Biochemist: The target is a DUF1292 domain-containing protein from Clostridiaceae, and the binder is a nanobody.

Target sequence: MKDKIYSFRNENGDLLSYIVKEQLSVNSNDYIIMTPEKNKSKIEVYKYNYDEDNEALELVDDEKTIKMLKTISKVM

Starting nanobody: QVQLQESGGGLVQPGGSLRLSCAASGFTIDNIIMGWFRQAPGKEREFVAASFLLLDITNYADSVKGRFTISTDNAKNTVYLQMNSLNSGDTAVYYCAAGEPLSPRRFRYSGLRYWGQGTQVTVSS

How does this design sit on the target?

Structural biologist: It has no reliable placement. Every structure and outcome here is a prediction, with no binding measurements behind it. Residues are numbered sequentially along each chain, not by an antibody scheme.

Biochemist: Each step alters the best design so far. What does F52P/F107R do, in the nanobody's CDR2 and CDR3 loops?

Structural biologist: It is predicted to boost binding and is kept. A defined pose appears, with binder P52 against target Y48, while binder R107 finds no lasting partner. Proline's compact ring may suit that aromatic surface, though either replacement could be responsible.

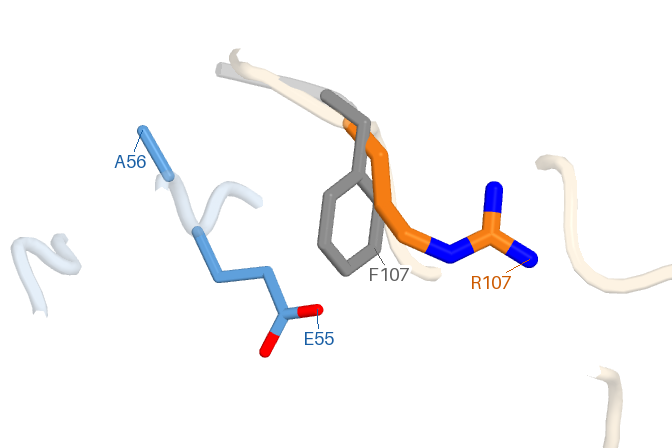
F107R near target E55 and A56, with the old side chain gray, the new one orange and target residues blue. In every panel, a dashed line is a polar contact in that particular model; the text follows the consensus of the predictions, so the two can differ.

Biochemist: What about N59D/S103P, in the same loops?

Structural biologist: It comes out behind in the prediction and is dropped. Binder N59 lay against target Y50, and binder S103 grazed target F8 and R9; now the pose is uncertain. Aspartate may be unwelcome near the target's acidic D51 to D53, and proline removes a backbone hydrogen-bond donor.

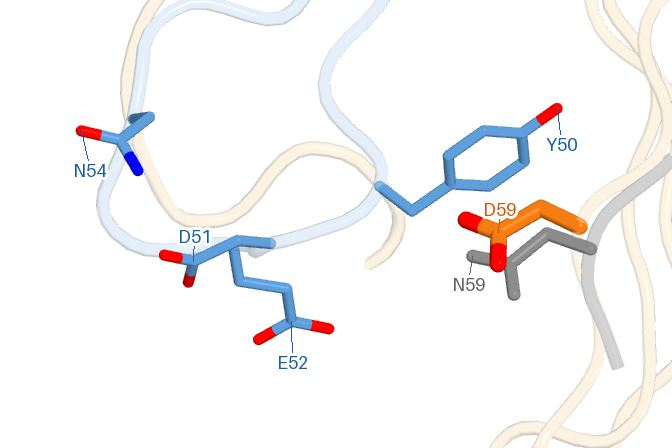
N59D beside target Y50, D51, E52 and N54.

Biochemist: And I29P/I57P, in CDR1 and CDR2?

Structural biologist: That is a far poorer predicted binder, so both isoleucines stay. Binder I29 rested on target S7, and binder I57 on target D30 and Y48. The variant has no clear placement, perhaps because prolines sacrifice that packing or distort the backbone.

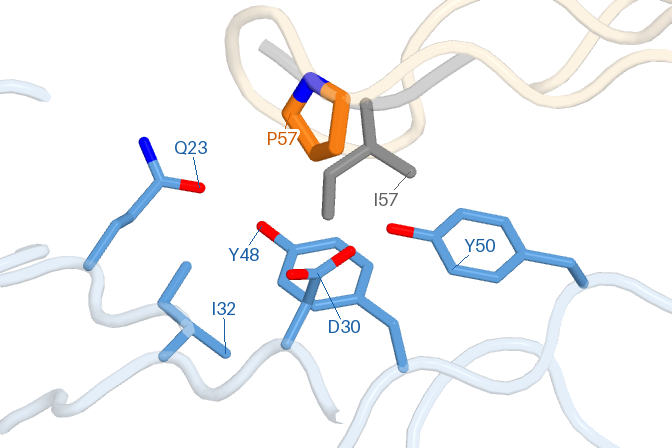
I57P with target D30, I32, Y48 and Y50.

Biochemist: How does R106L/R107F in CDR3 fare?

Structural biologist: It is predicted to be harmless but no help, and is not adopted. Neither arginine had a steady partner. Binder L106 now meets target N54, and binder F107 packs against target E55 with a hydrogen bond between their backbones. Contacts with target E52 also appear, but binder L55 leaves target Q23. New contacts need not mean a better design.

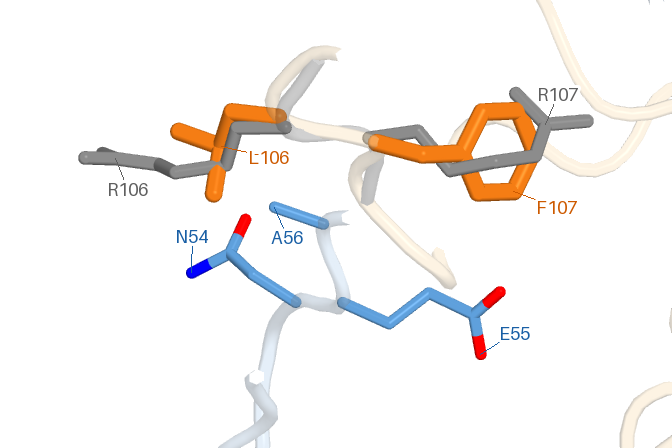
R106L/R107F near target N54, E55 and A56.

Biochemist: What happens with L55H/D56T in CDR2?

Structural biologist: The modelled interaction gets much weaker, and the pair is discarded. Binder L55 nestled among target Y6, Q23 and I32, while binder D56 only brushed that glutamine. No dependable pose remains; polar histidine may suit this largely hydrophobic patch poorly.

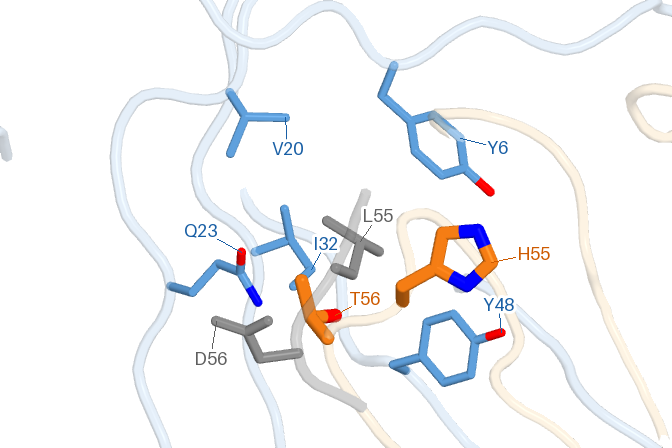
L55H/D56T laid onto the earlier pose, with target Y6, Q23 and I32.

Biochemist: And P52W/L54S, also in CDR2?

Structural biologist: It is predicted to diminish binding and is set aside. Binder P52 touched target Y48, and binder L54 lay along target K4 and Y6. Tryptophan may be too bulky, or serine too small, which could explain why the placement becomes unclear.

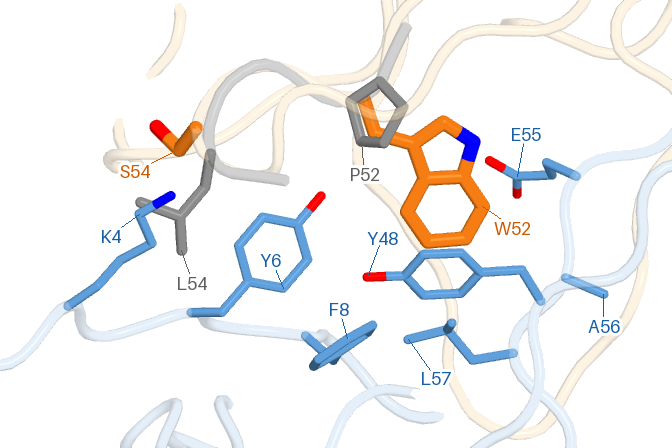
P52W/L54S with target K4, Y6 and Y48.

Biochemist: What does E100H/R107N do in CDR3?

Structural biologist: This pair is predicted to be harmful and is not kept. Binder E100 only skimmed target R9, and binder R107 had no stable contact, so the contacts hardly explain why the pose becomes unreliable.

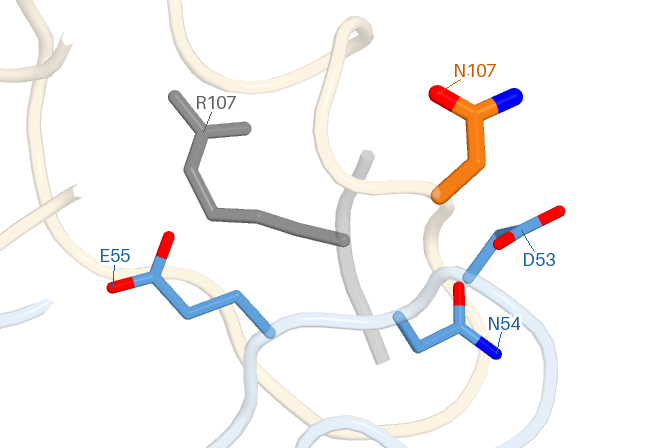
R107N near target D53, N54 and E55.

Biochemist: How about T58P/G111D, in CDR2 and CDR3?

Structural biologist: It comes out far ahead in the prediction and becomes the best design so far. Neither position had a steady contact, and now binder P58 merely grazes target Y50. Elsewhere, binder L102 gains a backbone hydrogen bond to target Y6 and packing against target L57, whose backbone pairs with that of binder R105. Binder N31 leaves target S7. The benefit may be indirect, through loop shape.

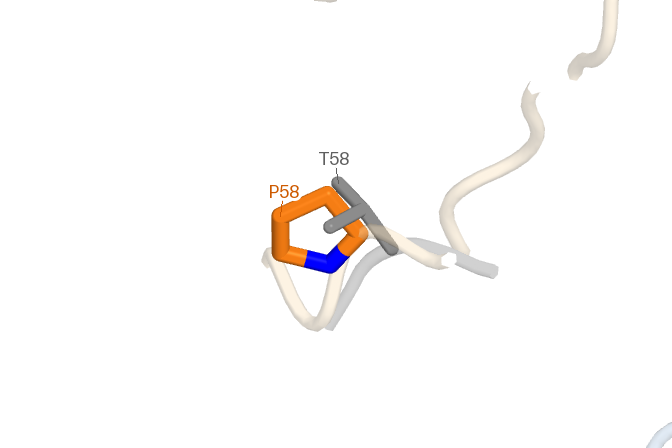
T58P, with no target residue close enough to draw.

Biochemist: What follows from P58Y/P101I, in those same loops?

Structural biologist: The modelled interaction gets weaker, so both prolines stay. Binder position 58 still just brushes target Y50. Binder P101 lay on target Y6 and S7; isoleucine instead meets target F8 and L57 and bonds to the backbone of target R9. Binder L102 loses its bond to target Y6 and its packing on target E55 and A56, which may outweigh the gains.

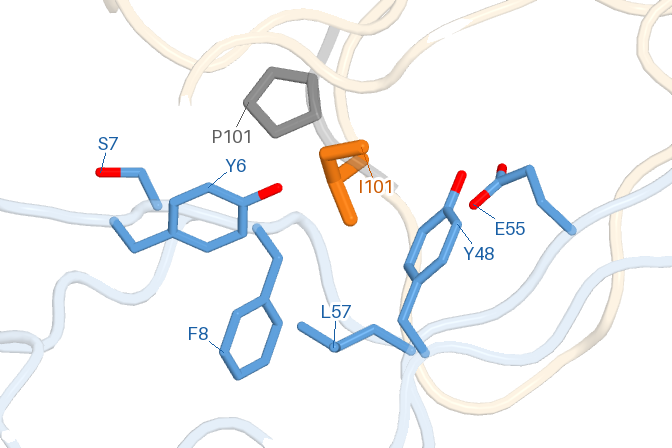
P101I among target Y6, S7, F8 and L57.

Biochemist: And L54K/S103A, again in CDR2 and CDR3?

Structural biologist: This is a better predicted binder, and it is carried forward. Binder K54 retains leucine's packing on target K4 and Y6, plausibly through its long carbon chain, and adds hydrogen bonds to target K4 and the I5 backbone. Binder A103 keeps serine's contact with target F8, reaches target L57 and pairs backbones with target R9. Some contacts elsewhere are lost, and neither replacement can take sole credit.

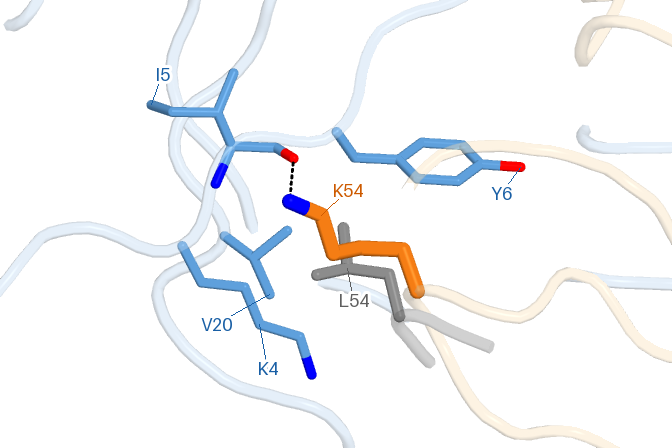
L54K beside target K4, I5 and Y6.

Biochemist: What is the effect of R108Y/Y109G in CDR3?

Structural biologist: It is predicted to diminish binding sharply and is rejected. Binder R108 was only lightly engaged, but binder Y109 lay across target E52 to E55, bonded to the D53 backbone. Glycine removes the ring and loosens the chain, a plausible reason why no settled pose remains.

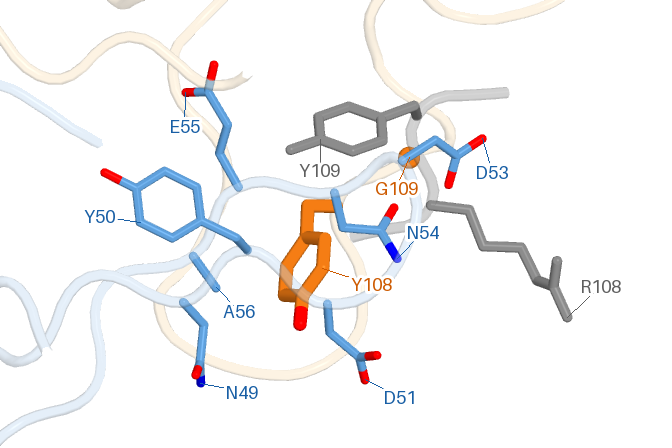
R108Y/Y109G with target D53, N54 and E55.

Biochemist: What about I33A/L55K, in CDR1 and CDR2?

Structural biologist: It falls far behind in the prediction and is dropped. Binder I33 grazed target Y6 and E55, while binder L55 covered target Y6 and I32 and made a backbone hydrogen bond to target Q23. The placement is now uncertain, possibly because charge is costly on that patch.

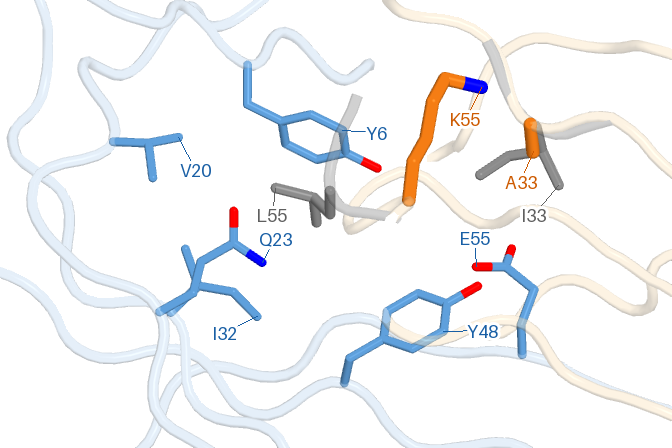
I33A/L55K laid onto the earlier pose, with target Y6, Q23, I32 and E55.

Biochemist: And I33N/L55W/R106N, across all three loops?

Structural biologist: Together they are predicted to be very harmful, and none is kept. They alter the same sites plus binder R106, which by now rests on target N54 and A56. No clear pose emerges. Tryptophan is hydrophobic but may be too large for leucine's place.

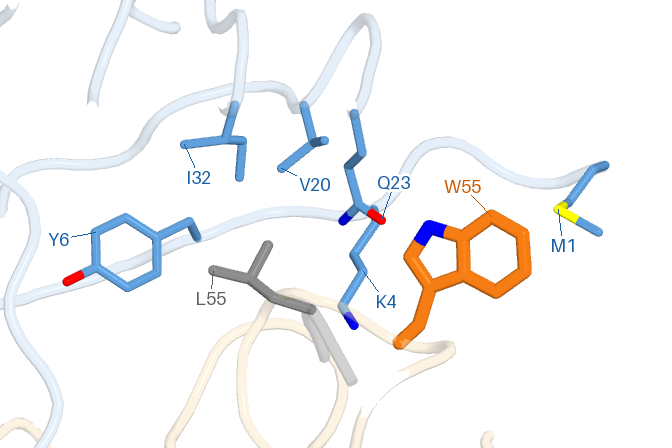
L55W near target Y6, V20, Q23 and I32.

Biochemist: How does L55Y/A103V do, in CDR2 and CDR3?

Structural biologist: It is a much poorer predicted binder and is discarded. Binder L55 fitted against target Y6 and I32, and binder A103 against target F8 and L57. Both side chains grow, so crowding at either site could explain the unsettled pose.

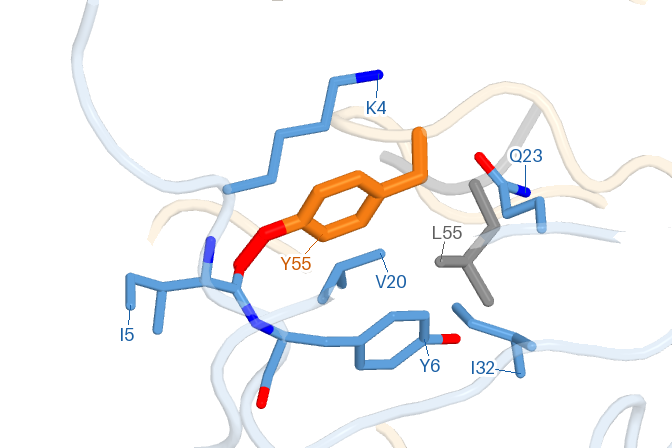
L55Y with target Y6, Q23 and I32.

Biochemist: What comes of L53V/P104G/R105V, in the same loops?

Structural biologist: The modelled interaction gets stronger, making this the best design so far. Binder position 53 has no steady contact either way. Binder P104 only brushed target L57 and E58, whereas glycine, which is flexible and has a backbone NH, hydrogen-bonds to the target's L57 backbone. Binder position 105 trades packing on target E11 for light contact with target E55 and A56. Nearby, binder R106 gains a hydrogen bond to target N54, and binder R107 a salt bridge with target E55, suggesting that the loop settles better.

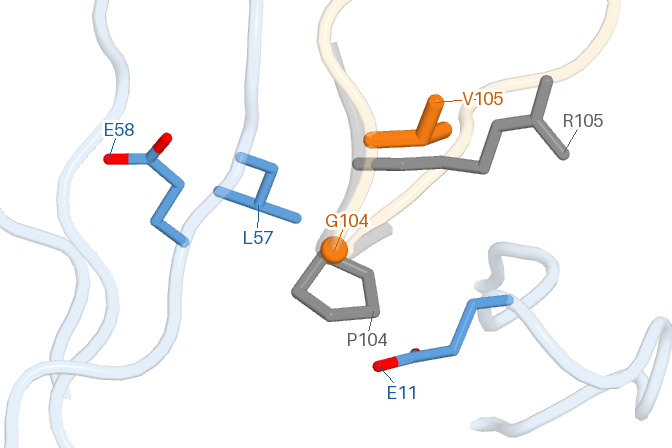
P104G/R105V near target E11, L57 and E58.

Biochemist: And L55S/R106A, in CDR2 and CDR3?

Structural biologist: It is predicted to diminish binding greatly and is not adopted. Serine offers little to replace leucine's packing on target Y6, Q23 and I32, and alanine cannot make the salt bridge binder R106 had with target D51. Either loss might account for the lack of a reliable pose.

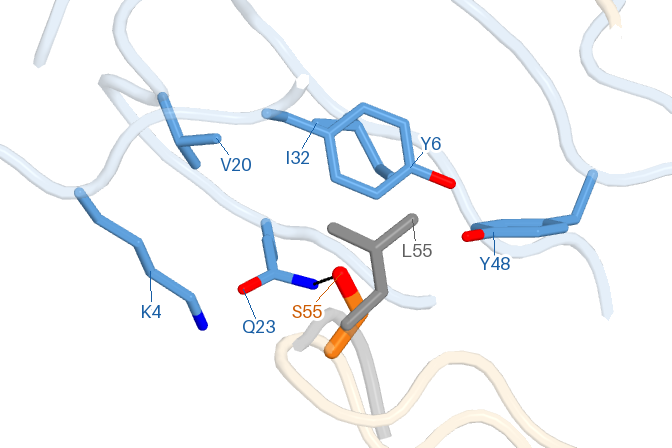
L55S beside target Y6, Q23 and I32.

Biochemist: What does L55I/Y109D do in those loops?

Structural biologist: It comes out behind in the prediction and is set aside. Binder I55 preserves leucine's contacts. Binder D109 keeps the backbone bond with target D53, but loses tyrosine's packing and puts a negative charge near target E55. Repulsion is a plausible cause, though binder K54 and N59 also lose hydrogen bonds, and isoleucine may share the blame.

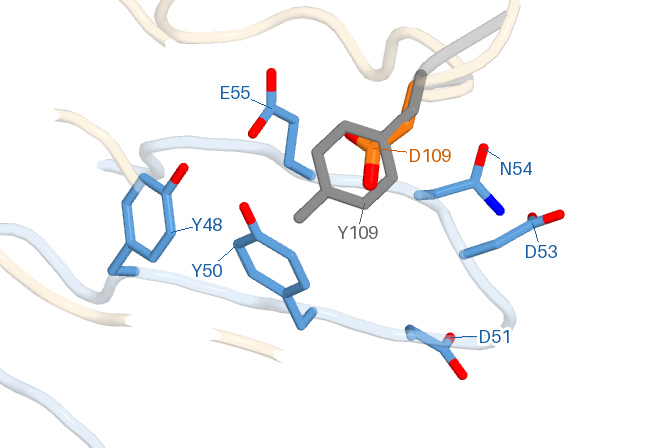
Y109D with target D53, N54 and E55.

Biochemist: How about I33V/R108G, in CDR1 and CDR3?

Structural biologist: Predicted binding is about unchanged, so the best design so far stands. Binder I33 skimmed target Y48 and E55, and valine packs against the latter. Binder G108 grazes target D53 and N54 as arginine did, suggesting that this side chain matters little.

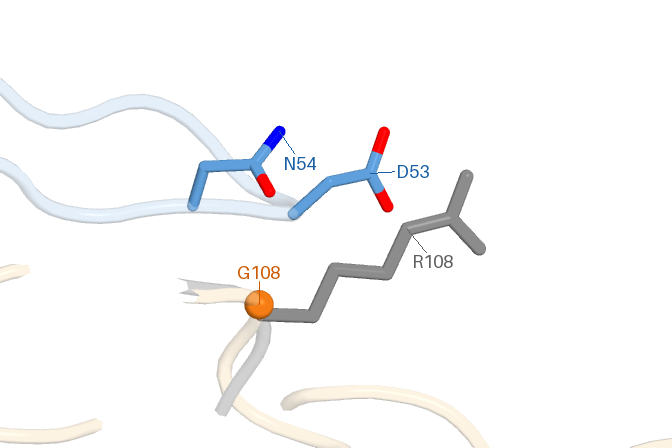
R108G near target D53 and N54.

Biochemist: Which design is best overall?

Structural biologist: The one carrying F52P/L53V/L54K/T58P/S103A/P104G/R105V/F107R/G111D. It is a far better predicted binder than the start, with a confidently modelled interface.

Final nanobody: QVQLQESGGGLVQPGGSLRLSCAASGFTIDNIIMGWFRQAPGKEREFVAASPVKLDIPNYADSVKGRFTISTDNAKNTVYLQMNSLNSGDTAVYYCAAGEPLAGVRRRYSDLRYWGQGTQVTVSS

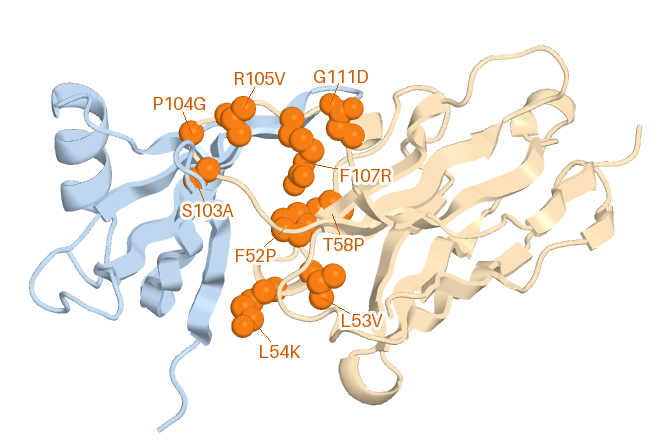
The whole final complex, target pale blue and binder pale orange, with side chains that differ from the start as orange spheres.

Biochemist: So what does this target want from a binder?

Structural biologist: Since the replacements came in groups, preferences at single positions are inferences. In CDR2, the predictions favor snug packing on the target's strands: binder P52 on target Y48, binder I57 on target Y48 and Y50, and binder L55 among target Y6, Q23 and I32. Beside these, binder K54 and N59 combine packing with hydrogen bonds to the target backbone, as does N31 in CDR1.

In CDR3, they favor compact residues that let the backbones meet, with binder P101 and A103 bonding to target R9, and binder G104 to target L57. The target's acidic stretch is matched by the ring of binder Y109 and by binder R106 and R107, which form salt bridges with target D51 and E55 respectively, although those arginines were replaceable before the bridges formed. Binder E100 pairs with target R9.

The predictions disfavor polar, charged or aromatic replacements for binder L55, loss of the ring at 109, acidic residues at 59 or 109, bulk at 52, and prolines at 29, 57 or 103.